Side-chain replacements in an antibody against a DUF4258 protein

A lone tryptophan sits on a helix of the target, a bacterial DUF4258 domain-containing protein, at a site otherwise built from strands and loops. The binder is an antibody Fv with a heavy chain (HC) and a light chain (LC), each numbered sequentially. All structures and effects on binding here are computed, not measured.

Target sequence: MTTQFTGMKIFSTTLARDREAMGDNITRWIHDNQQLEIVDKIVTQSSDKEFHCLTITLFYRERPRP

Starting design: VH: QITLKESGPTLVKPTQTLTLTCTFSGFSLSTDITIDSWIRQPPGKALEWLAFIIRKGLKLNNPSLKSRLTVTKDTSKNQVVLTMTNMDPVDTATYYCARGGLATLSEYWGQGTLVTVSS VL: DIQMTQSPSSLSTSVGDRVTITCRASQGINSNLAWYQQKPGKAPKLLIYEASNLASGVASRFSGSGSGTDFTFTISSLQPEDVATYFCQQYFKNPFTFGQGTKLEIK

Predicted structure:
């Protein structure tokens, strides 16, 4: 089952304190791209001994015109 | 270092189906998402993006080629396969596979294989 | 489809010169733009992603800037090994179209 999408946007961070900034960046990106509808997301987390990497991939398409 | 190699026929006749295989070697992958793409370049012309695949169920095809394209990914064989139906002389091009990470769509490229479509 | 228009189509300049190539998208693509270098008979090599980020192992004389519709690729001081064709690609909206290329020569 594949949601129809036309592109994707990736957000990633390696520091825990940057997770709040990531949320703000995602919100700002969505606000700046109101012509786009987010139709799916993938959240992944990886870790090594020094870093935790959180990655959010947003899949989008153009909004239908009103 | 990661290497990619395209393999398959170099000459096909009009209406035939082309199948190309991209084989990956020499790489070490974490659990990061990889994006695998097919791109072609007709002689002396611009590159044309054909498709990518992240995993089964998460892939994207160039809509100008409609249902002619099928891309599959077999991680146990380290292979990505492109199938393109109803070949025509205008499809003559060098075909590349490419692999990228989350931010770098097509960071590593194969050497390319020229496919000629001719009677 | 989003059309990518590069300028100039070809360019001849001297070693040490600053080189500027532009890419214009027919609609906004945010910063979803990459630049590639392609030498004859070879596959493209990624130089710049997300409009301005240098790919791993790429020389610092290469840079990119821009957002929205107007993008610029710069070689700060041209070297002999930079003779190639350069392409932009948008990856904001399917299909992920390429520019027609800019052929760079030394003269």
């Amino acid at each position: 089952m594949t949601t129809q999408f036309t592109g994707m946007k990736i957000f990633s961070t390696t520091l825990a304190r940057d997770r709040e900034a990531m949320g703000d960046n995602i919100t700002r990106w969505i606000h700046d791209n109101q012509q786009l509808e987010i139709v799916d997301k993938i959240v992944t987390q990886s870790s090594d001994k020094e870093f935790h990497c959180l990655t959010i991939t947003l899949f989008y398409r153009e909004r239908p015109r009103p | 270092q990661i290497t990619l190699k395209e393999s398959g026929p170099t000459l096909v006749k009009p209406t035939q189906t082309l199948t190309l295989t991209c084989t990956f070697s020499g790489f070490s992958l974490s659990t990061d998402i990889t994006i695998d793409s097919w791109i072609r370049q007709p002689p002396g012309k611009a590159l044309e993006w054909l498709a990518f695949i992240i995993r089964k169920g998460l892939k994207l095809n160039n809509p100008s080629l409609k249902s002619r394209l099928t891309v599959t990914k077999d991680t146990s064989k380290n292979q990505v396969v492109l199938t393109m139906t109803n070949m025509d002389p205008v499809d003559t091009a060098t075909y590349y596979c490419a692999r990228g990470g989350l931010a770098t769509l097509s960071e590593y490229w194969g050497q390319g294989t020229l496919v000629t479509v001719s009677s | 489809d989003i059309q990518m228009t590069q300028s100039p189509s070809s360019l001849s300049t001297s070693v040490g010169d600053r080189v500027t190539i532009t890419c214009r998208a027919s609609q906004g693509i945010n910063s979803n733009l990459a630049w590639y270098q392609q030498k004859p008979g070879k596959a493209p090599k990624l130089l710049i992603y997300e409009a301005s980020n240098l790919a791993s192992g790429v020389a610092s004389r290469f840079s990119g800037s821009g957002s929205g519709t107007d993008f610029t690729f710069t070689i700060s001081s041209l070297q002999p090994e930079d003779v190639a064709t350069y392409f932009c690609q948008q990856y904001f909206k399917n299909p992920f179209t390429f520019g027609q290329g800019t052929k760079l020569e030394i003269k």

Each variant is compared with the reference, the best design so far. At first this is the starting design, which the calculation cannot place reliably on the target.

LC F92Q, in CDR-L3, is a poorer predicted binder than the reference. It exchanges an aromatic ring for a flexible, polar amide. The lost nonpolar surface may matter, but neither design has a dependable pose from which to identify a lost contact.

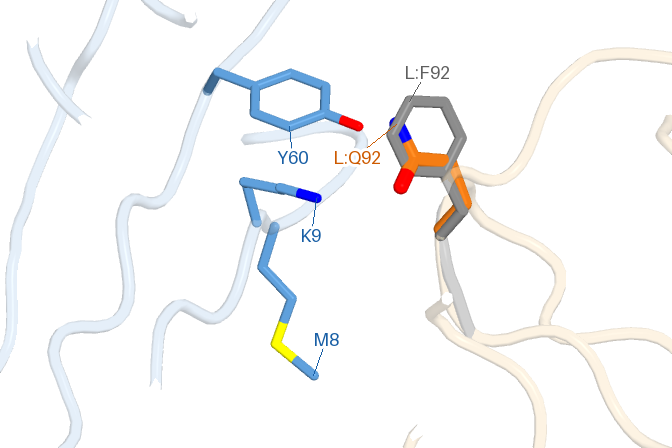
LC F92Q near target M8, K9 and Y60, with the old binder laid onto the new pose, the old side chain gray, the new one orange and target residues blue. Throughout, dashed lines are the polar contacts of just the one model drawn; the discussion ignores those that don't recur across predictions.

HC G57S leaves predicted affinity about where it was. Serine adds a small hydroxyl side chain to CDR-H2 and restricts the backbone more than glycine does. It finds no consistent partner on the target, which may be why the addition brings nothing.

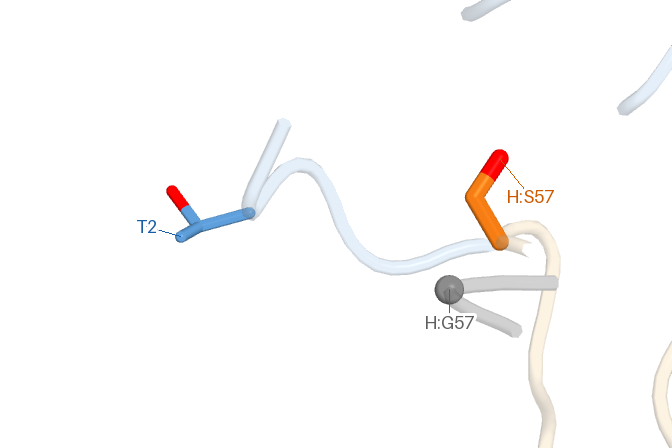
HC G57S, shown with target T2.

HC I35L, in CDR-H1, is neither favored nor disfavored by the calculation. Leucine has the size and hydrophobicity of isoleucine but branches farther from the backbone. The pose remains uncertain with either shape.

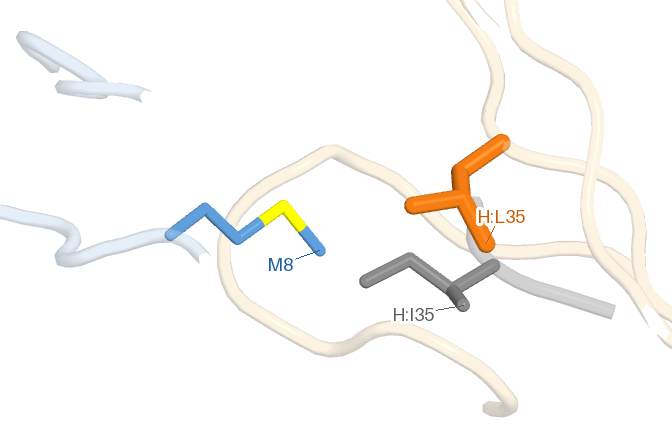
HC I35L, shown with target M8.

With HC D32T, also in CDR-H1, predicted binding is essentially unchanged. Threonine removes a negative charge while keeping a polar group. The complex is still unsettled, and nothing suggests that this charge alone is the obstacle.

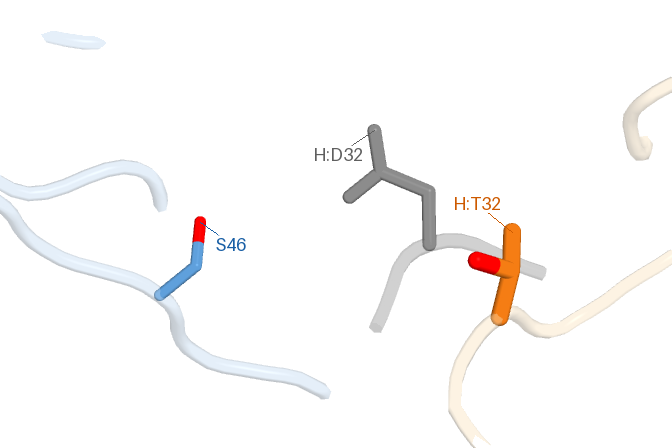
HC D32T and target S46.

HC I35V comes out level with the reference in predicted affinity. Valine keeps the branching of isoleucine and is one carbon smaller. No contacts can be assigned, but together with the leucine variant, this suggests little preference among similar aliphatic side chains in this background.

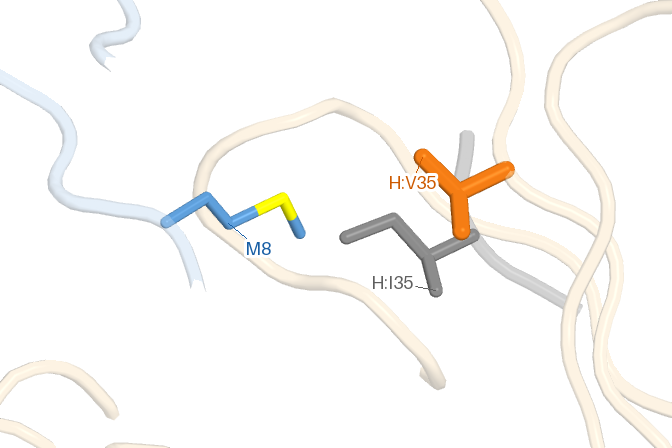
HC I35V and target M8.

LC N30V, in CDR-L1, makes no appreciable difference to predicted binding. A short amide that can form hydrogen bonds gives way to a short hydrocarbon that cannot. Neither gives the antibody a well-defined position on the target.

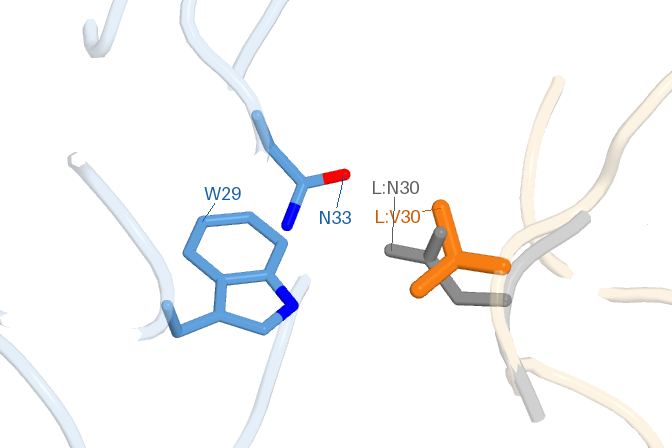
LC N30V, shown with target W29 and N33.

LC F92I is disfavored by the calculation. Isoleucine is hydrophobic, like phenylalanine, but lacks its broad, flat face. Since glutamine also fares worse, the position may need a ring more than it needs hydrophobicity as such, although the poses are too uncertain to confirm this.

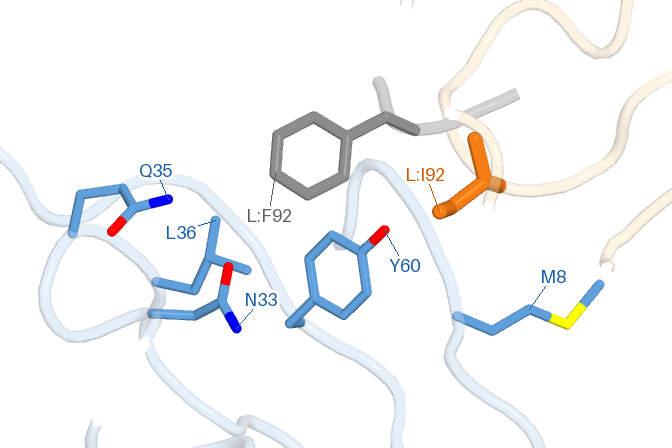
LC F92I with target M8, N33, Q35, L36 and Y60.

For LC N32P, in CDR-L1, predicted affinity stays much the same. Proline removes both the side-chain amide and the backbone NH, and it constrains the loop. With no trustworthy pose before or after, this tolerance says little about what the position does in a formed interface.

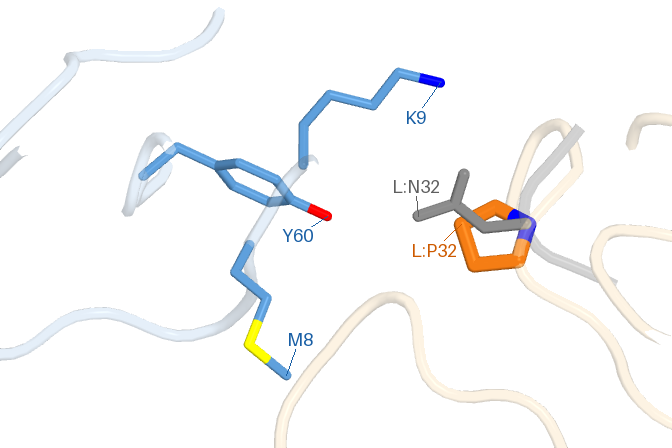
LC N32P with target M8, K9 and Y60.

HC I33V is about as good a predicted binder as the reference. The smaller CDR-H1 side chain only grazes target I42 and T44, while the contacts of the original isoleucine are unknown. Such a glancing approach would be expected to bury little nonpolar surface.

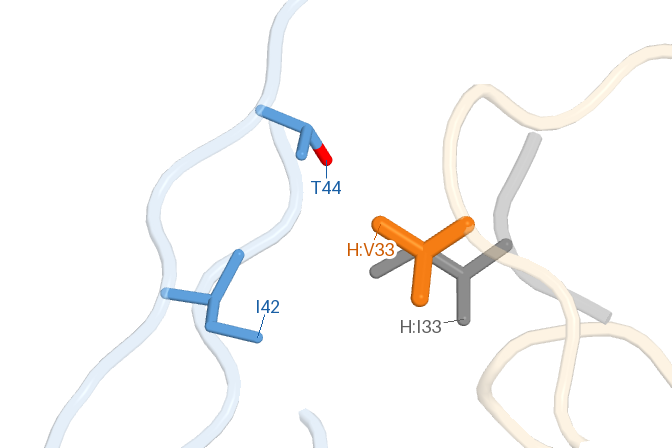
HC I33V beside target I42 and T44.

LC Y91A, in CDR-L3, has no clear effect on predicted binding. It removes an entire phenolic ring, which would usually be costly at a well-packed position. Here both complexes are poorly defined, so contacts cannot explain the indifference.

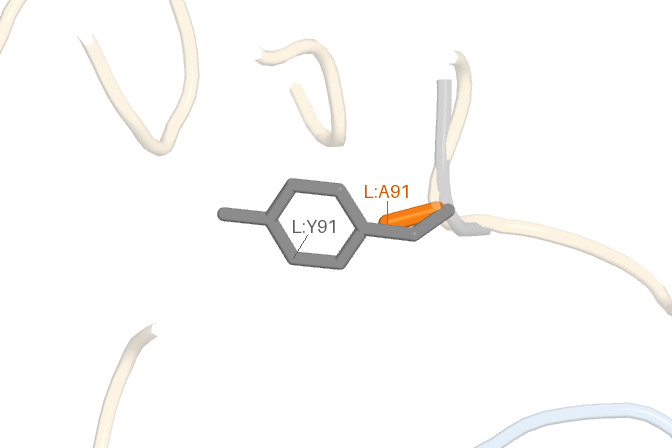
LC Y91A, with no target residue close enough to be drawn.

The calculation treats LC Q27Y as roughly equal to the reference. Tyrosine offers CDR-L1 a larger, aromatic surface in place of an amide, yet the antibody still has no reliable placement.

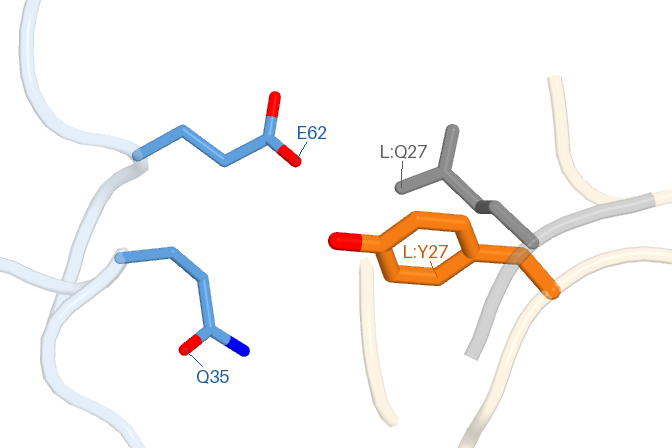
LC Q27Y, shown with target Q35 and E62.

With LC N32W, predicted affinity is lower. Tryptophan is far larger than either the original asparagine or the tolerated proline. Crowding is therefore a reasonable inference, though there is no dependable structure in which to locate a clash.

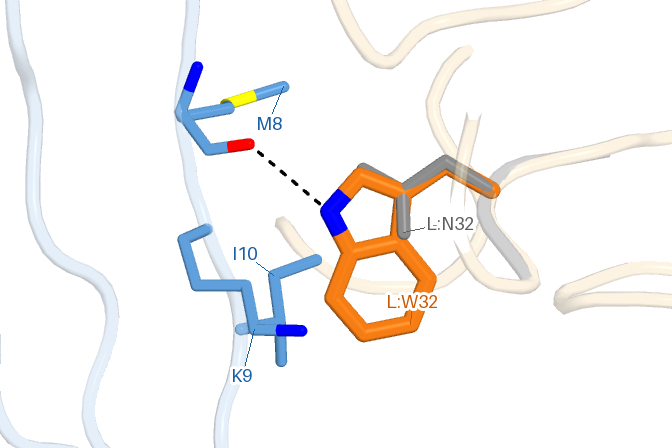
LC N32W with target M8, K9 and I10, the old binder laid onto the new pose.

LC F92W is on a par with the reference as a predicted binder. The old phenylalanine cannot be placed, but the tryptophan lies against target W29, L36 and Y60, and its backbone forms a hydrogen bond with target Y60. An aromatic face suits this largely nonpolar patch, which could explain why tryptophan can stand in for phenylalanine when glutamine and isoleucine cannot. A tie is not carried forward, so the starting design remains the reference.

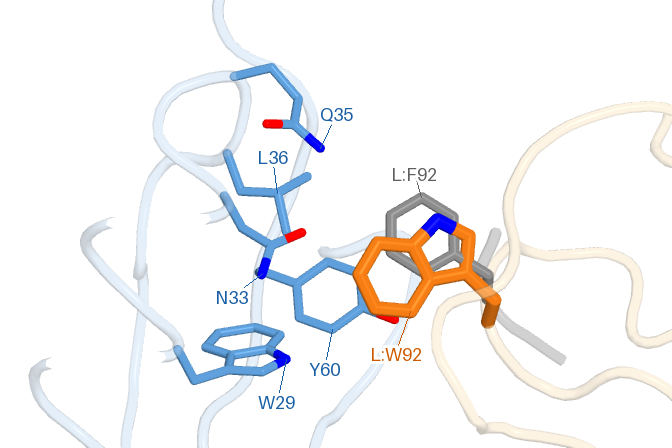
LC F92W with target W29, N33, Q35, L36 and Y60.

LC N30Q is favored by the calculation. Where the asparagine design has no settled pose, glutamine forms hydrogen bonds with target W29, the helix tryptophan, and with target N33 in the following loop. Glutamine carries the same amide one methylene farther out. Because the short, nonpolar valine changes nothing here, the likely advantage is reach combined with hydrogen bonding. This variant becomes the reference.

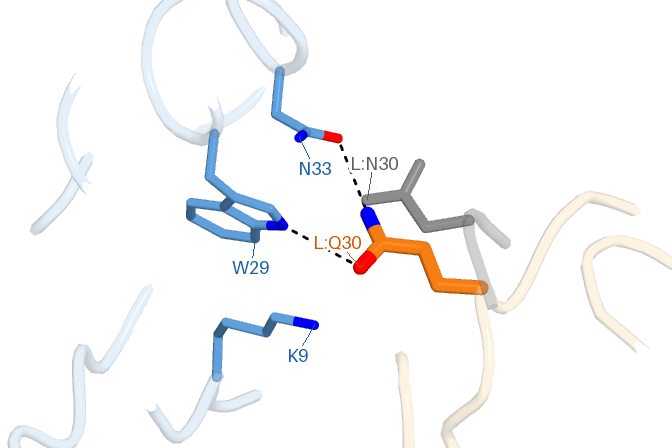
LC N30Q with target K9, W29 and N33.

HC L102H, in CDR-H3, gives higher predicted affinity than this new reference. Leucine only brushes target I10 and T57. Histidine instead rests against target S46 and C53, and its backbone forms a hydrogen bond with target T55. Elsewhere, HC I35 gains packing against target I42. A polar ring plausibly suits this serine- and threonine-bearing surface better than a hydrocarbon does, although the wider adjustment may also contribute. The replacement is kept alongside LC N30Q.

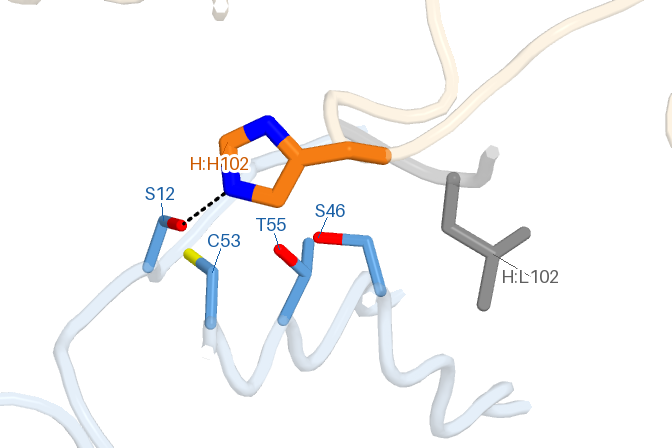
HC L102H with target S12, S46, C53 and T55, the old binder laid onto the new pose.

HC L60A, in CDR-H2, is a better predicted binder than the reference carrying both of those replacements. Leucine and alanine each pack against target F5, so the local partner does not change. The differences appear elsewhere: HC I54 now also meets target F5, and HC I35 leaves target I42 for M8 and F59. One reading is that the smaller side chain lets the HC settle more closely around this hydrophobic patch. The alanine is carried forward.

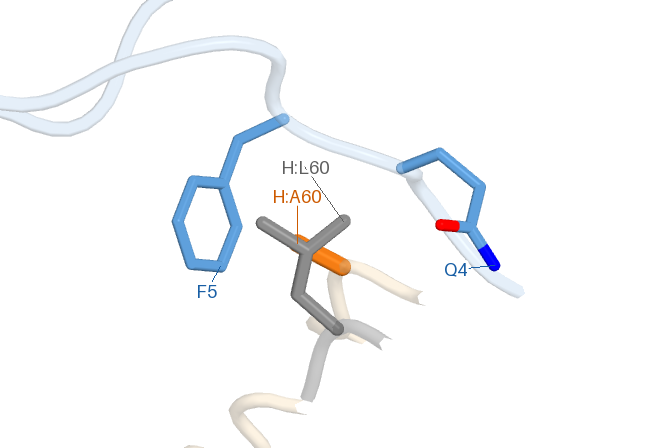
HC L60A beside target Q4 and F5.

The best design of the series is LC N30Q + HC L102H + HC L60A. It is a far better predicted binder than the starting design, and its interface is modelled with confidence.

Final design: VH: QITLKESGPTLVKPTQTLTLTCTFSGFSLSTDITIDSWIRQPPGKALEWLAFIIRKGLKANNPSLKSRLTVTKDTSKNQVVLTMTNMDPVDTATYYCARGGHATLSEYWGQGTLVTVSS VL: DIQMTQSPSSLSTSVGDRVTITCRASQGIQSNLAWYQQKPGKAPKLLIYEASNLASGVASRFSGSGSGTDFTFTISSLQPEDVATYFCQQYFKNPFTFGQGTKLEIK

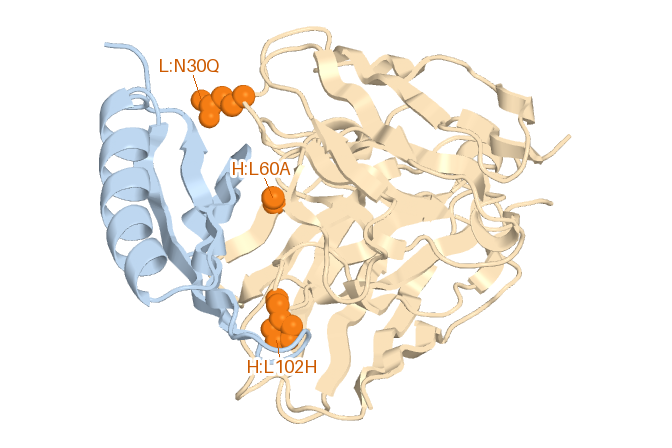
The whole final complex, with the target pale blue, the binder pale orange and the side chains that differ from the start as orange spheres.

The predictions favor a binder that covers the target's hydrophobic strand residues while pairing with its backbone. HC I35, F52, I54, L58 and A60, with LC F96, cover the patch made by target F5, M8 and F59, and HC L105 and LC Y91 extend the cover across target M8 and I10. These positions suit aliphatic or aromatic side chains. Main-chain hydrogen bonds join HC G57 and K59 to target T3, HC K59 to target F5, LC N94 to target T6, and LC Y91 to target M8.

Around this core, the modelled interface relies on matched polar groups. In the final complex, HC H102 forms hydrogen bonds with target S46 and, through its backbone, with target T44 and T55, while HC T104 bonds to target T57. Salt bridges link HC R55 to target D40, LC E50 to target K9, and LC K93 to target E62, though no variant tests them.

The clearest predicted preferences are for an amide long enough to reach target W29 and N33 at LC 30, a polar ring such as histidine at HC 102, a small side chain at HC 60 and an aromatic one at LC 92. The calculation argues against leucine's bulk at HC 60, against losing the ring at LC 92, and against tryptophan at LC 32, where asparagine ends up bonded to target Y60 and the backbone of target M8. Replacements that look neutral while the pose is uncertain, such as LC Y91A and LC N32P, should not be assumed harmless in the final interface.